Q: The target is a GST N-terminal domain-containing protein from Paracoccaceae. Its site is a patch of helices and loops, and the binder is a helical miniprotein of 74 residues.

Target: MSDMDNIQLTFFPGSPFARMARILIMEWNLPVTPTQQEFPPTPDLFRANPLGQVPALIMPDGTAVFPTFLVLEHLWEMAGKPTDAYAPQSQRQILMTILQACDALVAAKYQDWTGLGPVRENTIGYDPAERHLERLQKTLDWLESLIPSGELGQGITLPNIALSSTVLWMDVRGGPNWRGRPNMEAAVDEIASRSSFTQTAPQPR

Starting binder: MITAEDVKKMDAAERYELYQEYLLVVNFAAEYLDSLAESDPKYDGTNAFLNGIIAATKILEAFVIEDYKEENNK

Predicted starting complex, target first:
Amino acid sequence: MSDMDNIQLTFFPGSPFARMARILIMEWNLPVTPTQQEFPPTPDLFRANPLGQVPALIMPDGTAVFPTFLVLEHLWEMAGKPTDAYAPQSQRQILMTILQACDALVAAKYQDWTGLGPVRENTIGYDPAERHLERLQKTLDWLESLIPSGELGQGITLPNIALSSTVLWMDVRGGPNWRGRPNMEAAVDEIASRSSFTQTAPQPR
Amino acid sequence: MITAEDVKKMDAAERYELYQEYLLVVNFAAEYLDSLAESDPKYDGTNAFLNGIIAATKILEAFVIEDYKEENNK
Repeated sequence: MSDMDNIQLTFFPGSPFARMARILIMEWNLPVTPTQQEFPPTPDLFRANPLGQVPALIMPDGTAVFPTFLVLEHLWEMAGKPTDAYAPQSQRQILMTILQACDALVAAKYQDWTGLGPVRENTIGYDPAERHLERLQKTLDWLESLIPSGELGQGITLPNIALSSTVLWMDVRGGPNWRGRPNMEAAVDEIASRSSFTQTAPQPR
Repeated sequence: MITAEDVKKMDAAERYELYQEYLLVVNFAAEYLDSLAESDPKYDGTNAFLNGIIAATKILEAFVIEDYKEENNK
């Protein structure tokens, strides 16, 4: 069967968002081909995915599924909606919050790297990166408080994979100290040694 | 090729739109470079491209900042 007849996942090896999807594809042995996003970008990239972000699922008919939240739900649906991996009625808000925290983390790091930022905030003289990092810390504390009641589930779940990819990215690229949260450490440590995690780890800098 | 004179002829909405497009390219290039080992044969070229587009984008950013300051002073 040719690659044109299969669903493709666009990714960058260093992306914590794409890592979440790549882990699910491996764990569930899904018929999705990870395809590293080309550089430089082409106009066709922006026609299919106007945000230009990874990951995206490219369907056989050429349409794209994005952003990350919809990619993860699509993969979960492809796996037959395993109820032990995701309970959307109770976990959708938790998952979205983790993804927004990851987005804030990455934005703050790239703002620091490039020196470019949101123009409105820069005009009024506050540091958006510092605000993003403060909100990230509060989000980590909130998630820590949810874990003992089982709200993130156990093992390979969408919330645990999203959380683990996010905080493990901090270990490689820098970020606030996420450790010191024993429930979070235990949840991440339970799954981080799996081959799906070790084969998708971002390259150290 | 877009010049500083071209940008000066634009109105504020046109400059903001162009700036947003440049930011998309900056973020894409940064994410791609962040995924490359320094030994990768594409690293040096990608890094040079990123530094160039960052510099161009900072010029656009300065115009967009001045546009917002003028709007807020009306």

Where do the outcomes come from?

A: Every structure and binding outcome here is computed by a prediction model, not measured.

Q: The first design is A30→V + I65→M. Binder A30 rests on target W113, while I65 grazes target V119 and T123. How does it fare?

A: It ranks higher and becomes the working design. V30 reaches target Y110 as well as W113, and M65 settles on target V119. Fuller nonpolar packing probably helps, though neither mutation is isolated.

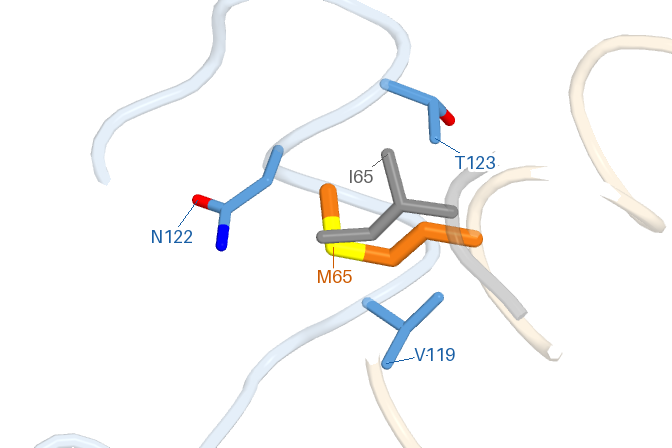
I65→M beside target V119, N122 and T123, with the old side chain gray, the new one orange and the target blue. In every panel, a dashed line is a polar contact in that particular model; the text goes by what most predictions agree on, which may be fewer bonds.

Q: What about E31→D + Y32→F + T46→V + A48→E? E31 touches target F12 and Y110, Y32 target F12 and F39, and T46 target F39. A48 has no lasting contact.

A: This is predicted to strengthen binding, and all four carry forward. D31 adds a salt bridge to target K109 and a hydrogen bond to target Y110, which binder D34 releases. F32 adds target E38, which also pairs with binder K42. V46 keeps its partner and E48 has none. The shorter acid may place its charge better, but the credit is shared.

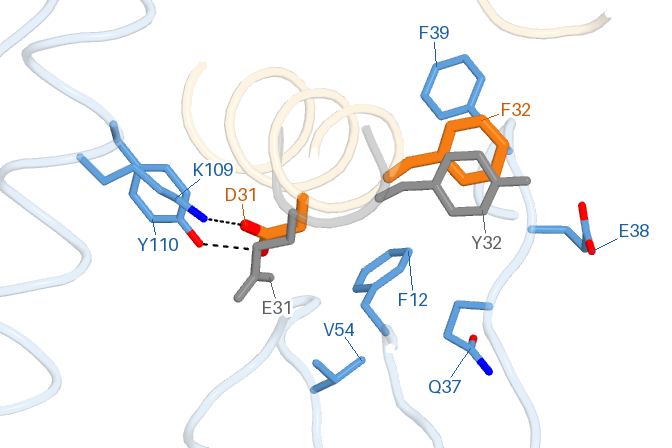
Y32→F and E31→D with target F12, E38, F39, K109 and Y110.

Q: And D31→N + L36→A? D31 pairs with target K109, and the L36 backbone hydrogen-bonds to target R205.

A: It ranks lower, so the working design stands. A36 keeps the backbone bond and N31 still bonds to target Y110, but the salt bridge is gone, suggesting that the charge matters.

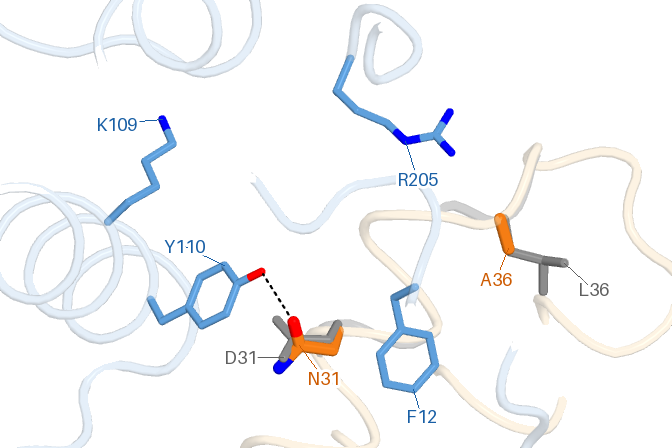
D31→N and L36→A with target F12, K109, Y110 and R205.

Q: Next is N27→M + K42→R + F49→Y + E61→L. The old residues meet target Y110, E38, F39 and L116, respectively, and E61 also bonds to the target G117 backbone.

A: The set is predicted to be deleterious and is dropped. The first three keep their partners, while L61 only brushes target L116 and N122. Leucine's side chain cannot hydrogen-bond, a plausible cost.

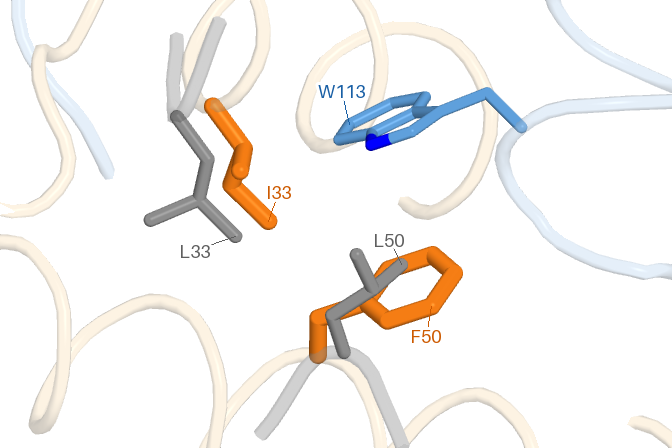
L33→I and L50→F beside target W113.

Q: Before going further, how does Y19→S + L33→I + L50→F + I54→F compare with that same working design? Y19 bonds to the target G117 backbone and touches target V119. L33 and L50 lie on target W113, and I54 on target T114 and L116.

A: That design, which comes just before the one containing E61→L, ranks far lower and is discarded, with no reliable placement on the target. Bulkier rings may crowd the interface and serine may fall short of the loop, but there are no contacts to confirm either.

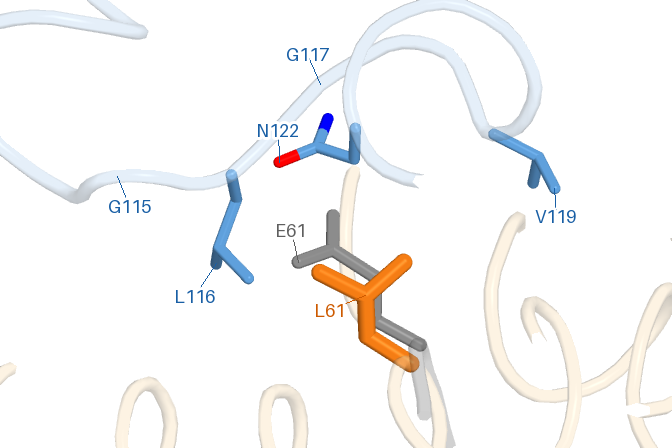
E61→L near target L116, G117 and N122.

Q: How about F32→W + Y68→D? F32 lies against target F12, E38 and F39, and Y68 against target T123.

A: It is predicted to weaken binding greatly. W32 keeps the same neighbors, D68 only skims target R120 and T123, and binder V26 and A29 lose target T114 and F39, respectively. The larger ring may shift the helix, or the tyrosine's packing may be missed.

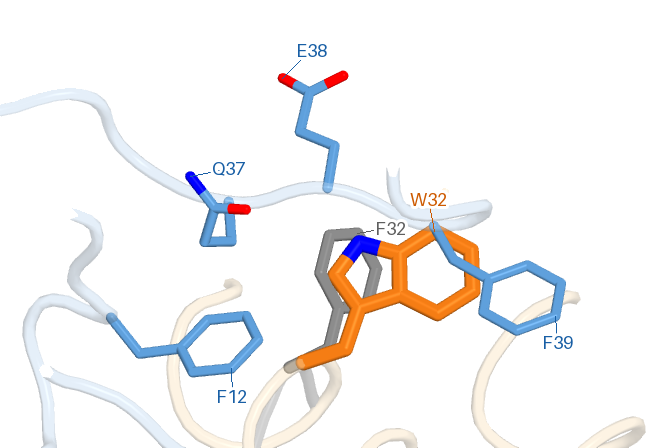
F32→W among target F12, Q37, E38 and F39.

Q: Take L24→K + N27→A + F32→N + D34→Y. L24 touches target L51, N27 target Y110, and F32 target F12 and F39. D34 forms salt bridges with target K109, R173 and R205.

A: This is far inferior by the score, and no dependable complex emerges. Removing both an aromatic ring and an acid facing positive charges is a likely cause.

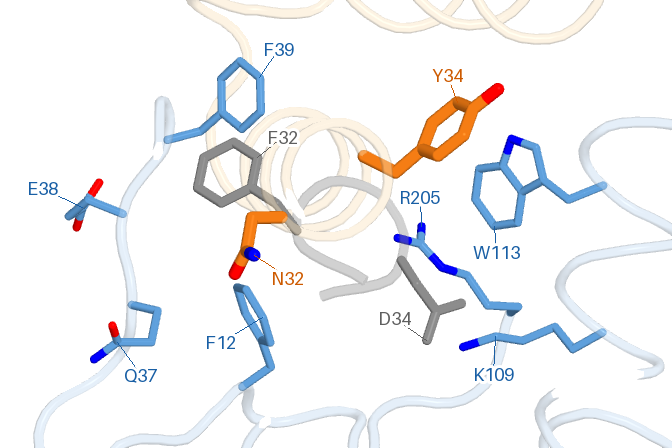
D34→Y and F32→N, overlaid on the earlier pose, with target F12, F39, K109 and R205.

Q: What of Y19→H + L50→R + T57→I + Y68→D? The originals contact target G117, W113, L116 and T123, respectively.

A: They are predicted to be very harmful together, leaving the binding geometry uncertain. Charges may be poorly tolerated where leucine and tyrosine provide packing.

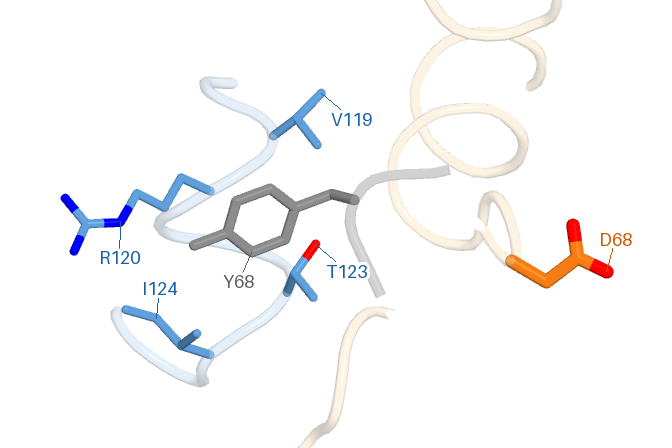
Y68→D, overlaid on the earlier pose, near target V119, R120 and T123.

Q: And V30→M + F32→D + D34→Y + K42→D? V30 sits on target Y110 and W113, F32 and K42 meet target E38, and D34 faces the target's basic cluster.

A: The design ranks far lower, without a trustworthy pose. The new acids may repel target E38, while tyrosine cannot replace the charge of D34.

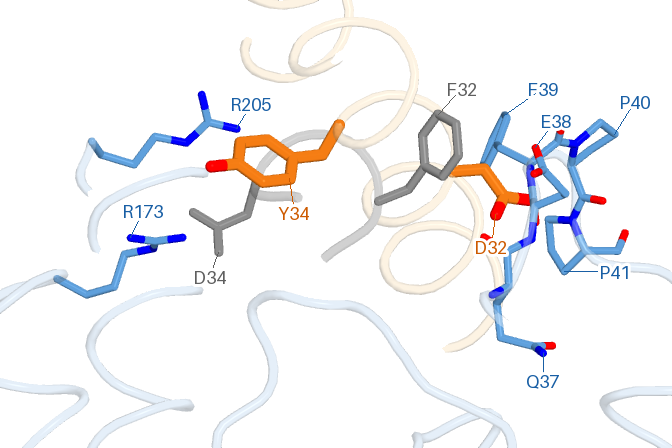
F32→D and D34→Y, overlaid on the earlier pose, with target E38, F39, R173 and R205.

Q: Consider Y19→G + V30→L + F32→H + I54→A. Their present partners include target V119, W113, F39 and L116, respectively.

A: Binding is predicted to weaken sharply, and the placement is unresolved. Glycine and alanine remove packing surface, and glycine may also loosen the helix.

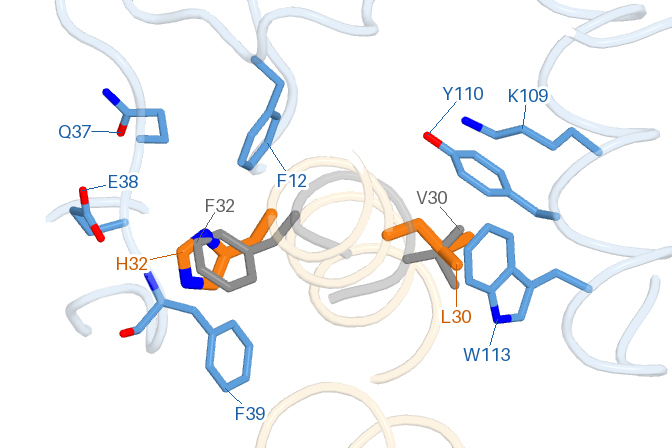
F32→H and V30→L, overlaid on the earlier pose, with target F12, F39, Y110 and W113.

Q: What happens with L24→A + D34→P? L24 touches target L51, and D34 has both its salt bridges and a backbone bond to target R205.

A: The pair is predicted to be strongly deleterious, with no clear docking. Proline removes the charge and may distort the helix, though the smaller residue at 24 could contribute.

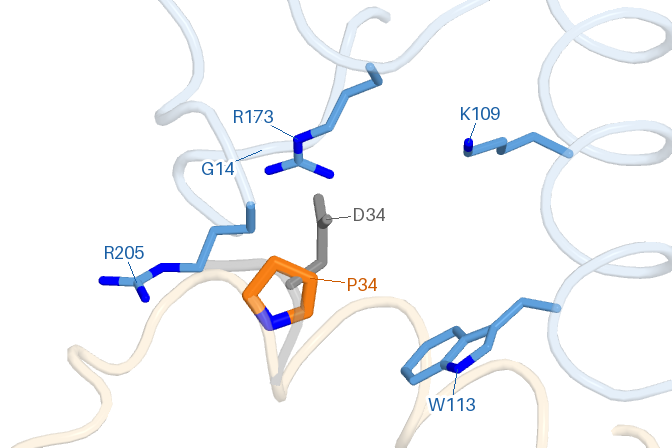
D34→P among target K109, W113, R173 and R205.

Q: Now Y19→F + F49→L + I54→E + E61→K. Y19 and E61 bond to the target G117 backbone, F49 touches target F39, and I54 target T114 and L116.

A: It ranks far below the working design and cannot be placed reliably. Lost hydrogen bonds, or an acid against target L116, could be responsible.

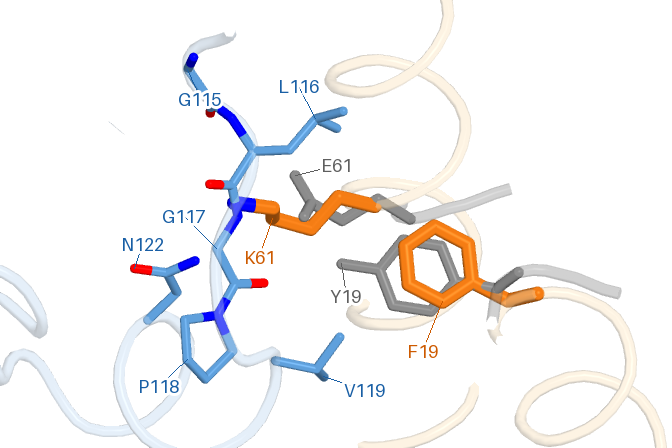
E61→K and Y19→F, overlaid on the earlier pose, near target L116, G117 and V119.

Q: And Y19→F + N27→S? Y19 contacts target G117 and V119, and N27 target Y110.

A: Even these modest mutations are predicted to be very harmful, and the pose is uncertain. The tyrosine hydroxyl may matter, but its effect cannot be separated from that of N27→S.

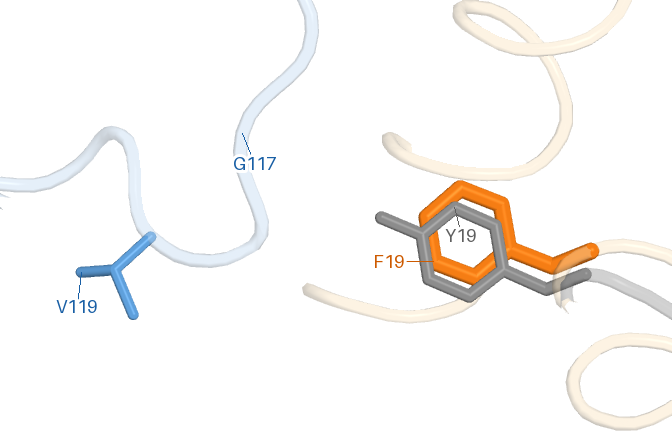
Y19→F beside target G117 and V119.

Q: How does Y22→H + K74→R do? Neither old residue has a persistent target contact.

A: It is superior by the score and becomes the working design. Neither new residue engages the target steadily, so the contacts do not explain the gain.

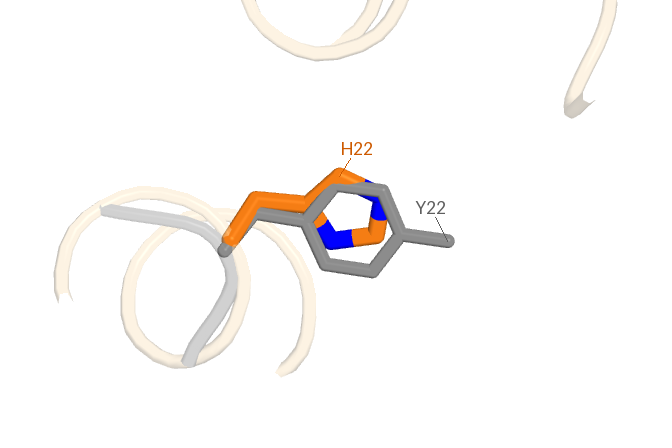
Y22→H, with no target residue near enough to draw.

Q: What about F32→M + D34→L? F32 touches target F12, E38 and F39, while D34 pairs with target K109 and R173.

A: This is predicted to weaken binding severely, with no credible arrangement. Leucine cannot form salt bridges, and methionine may fit the aromatic patch less well.

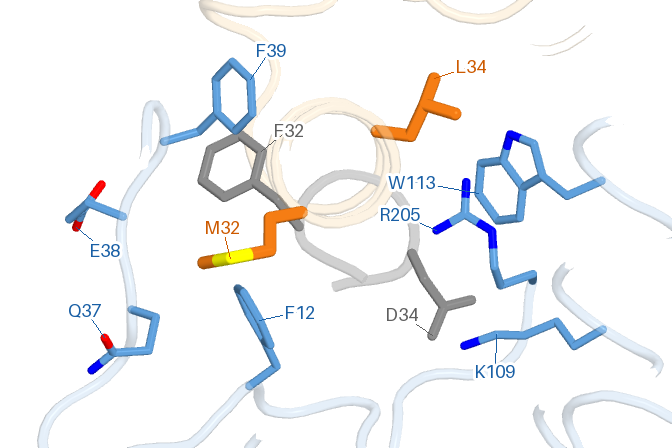
D34→L and F32→M, overlaid on the earlier pose, with target F12, F39, K109 and W113.

Q: And F32→L + E61→W? F32 occupies that same patch, and E61 meets target L116 and G117.

A: It is far inferior by the score, and its position is unsettled. Losing the flat ring, or exchanging a hydrogen-bonding acid for bulk, may explain it.

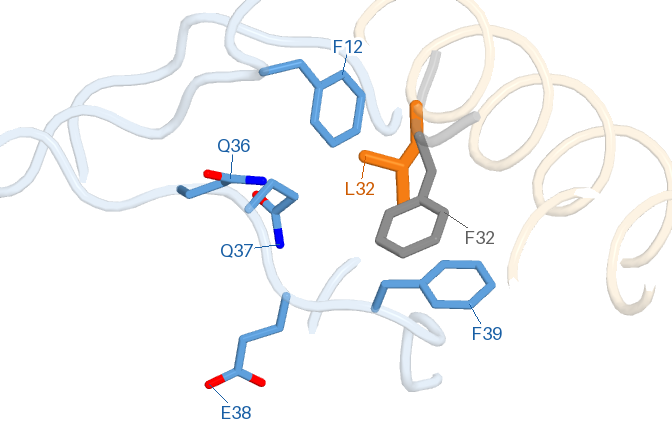
F32→L near target F12, E38 and F39.

Q: Take E38→Q + Y43→N. The binder's own E38 forms a salt bridge with target R205, and Y43 lightly contacts target W113 and R205.

A: It ranks much lower and yields no dependable pose. Neutralizing the acid probably costs that bridge, and Y43 might also support the binder's fold.

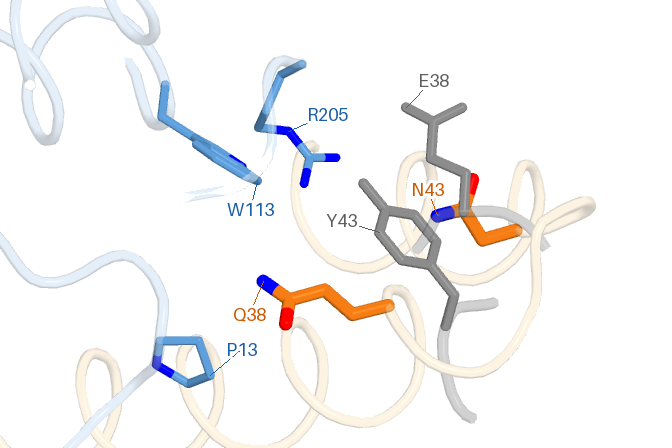
Binder E38→Q and Y43→N, overlaid on the earlier pose, with target P13, W113 and R205.

Q: How about V30→I + F32→A? V30 rests on target Y110 and W113, and F32 on target F12, E38 and F39.

A: The pair is predicted to be strongly deleterious. I30 adds target T114, but A32 loses target E38, and binder L23, V26 and N27 lose packing. Alanine may leave a gap, or isoleucine may nudge the helix away.

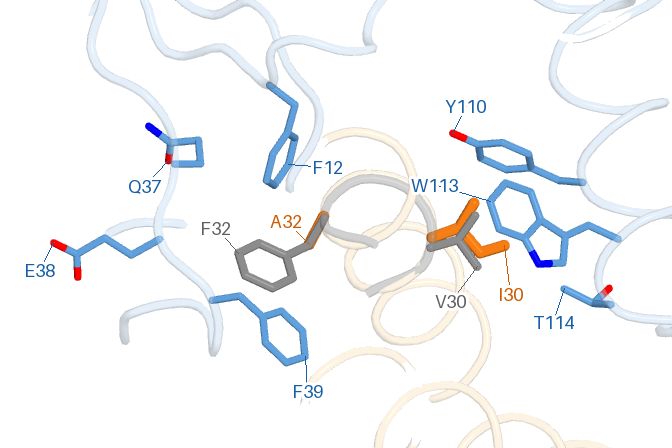
V30→I and F32→A with target F12, F39, Y110, W113 and T114.

Q: Which design is best overall?

A: The one carrying Y22→H + A30→V + E31→D + Y32→F + T46→V + A48→E + I65→M + K74→R. It ranks far higher than the start, and its interface is predicted with confidence.

Final binder: MITAEDVKKMDAAERYELYQEHLLVVNFAVDFLDSLAESDPKYDGVNEFLNGIIAATKILEAFVMEDYKEENNR

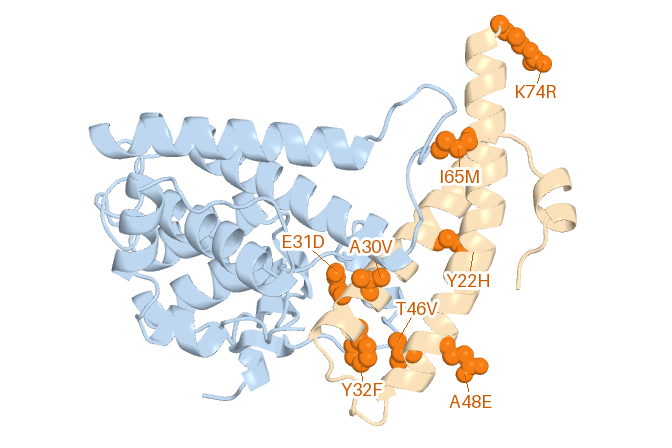
The final complex, with the target pale blue, the binder pale orange and side chains that differ from the start as orange spheres.

Q: What does this target want from a binder?

A: The predictions favor nonpolar packing bordered by matched charges. Binder F28 and F32 cover target F12 and F39. Binder V30, L33 and L50 gather on target W113, and binder L23, V26 and I54 on target L116.

They also favor acids at binder positions 31, 34 and 38, facing target K109, R173 and R205. A base at 42 complements target E38, and glutamate at 61 bonds to the target G117 backbone. Tyrosine at 19 seems worth keeping, although it is not among the final contacts.

The predictions disfavor designs that neutralize those acids, put charges at 50 or 54, or replace F32 with something larger, smaller or more polar. Since every mutation comes with others, each of these preferences remains an inference.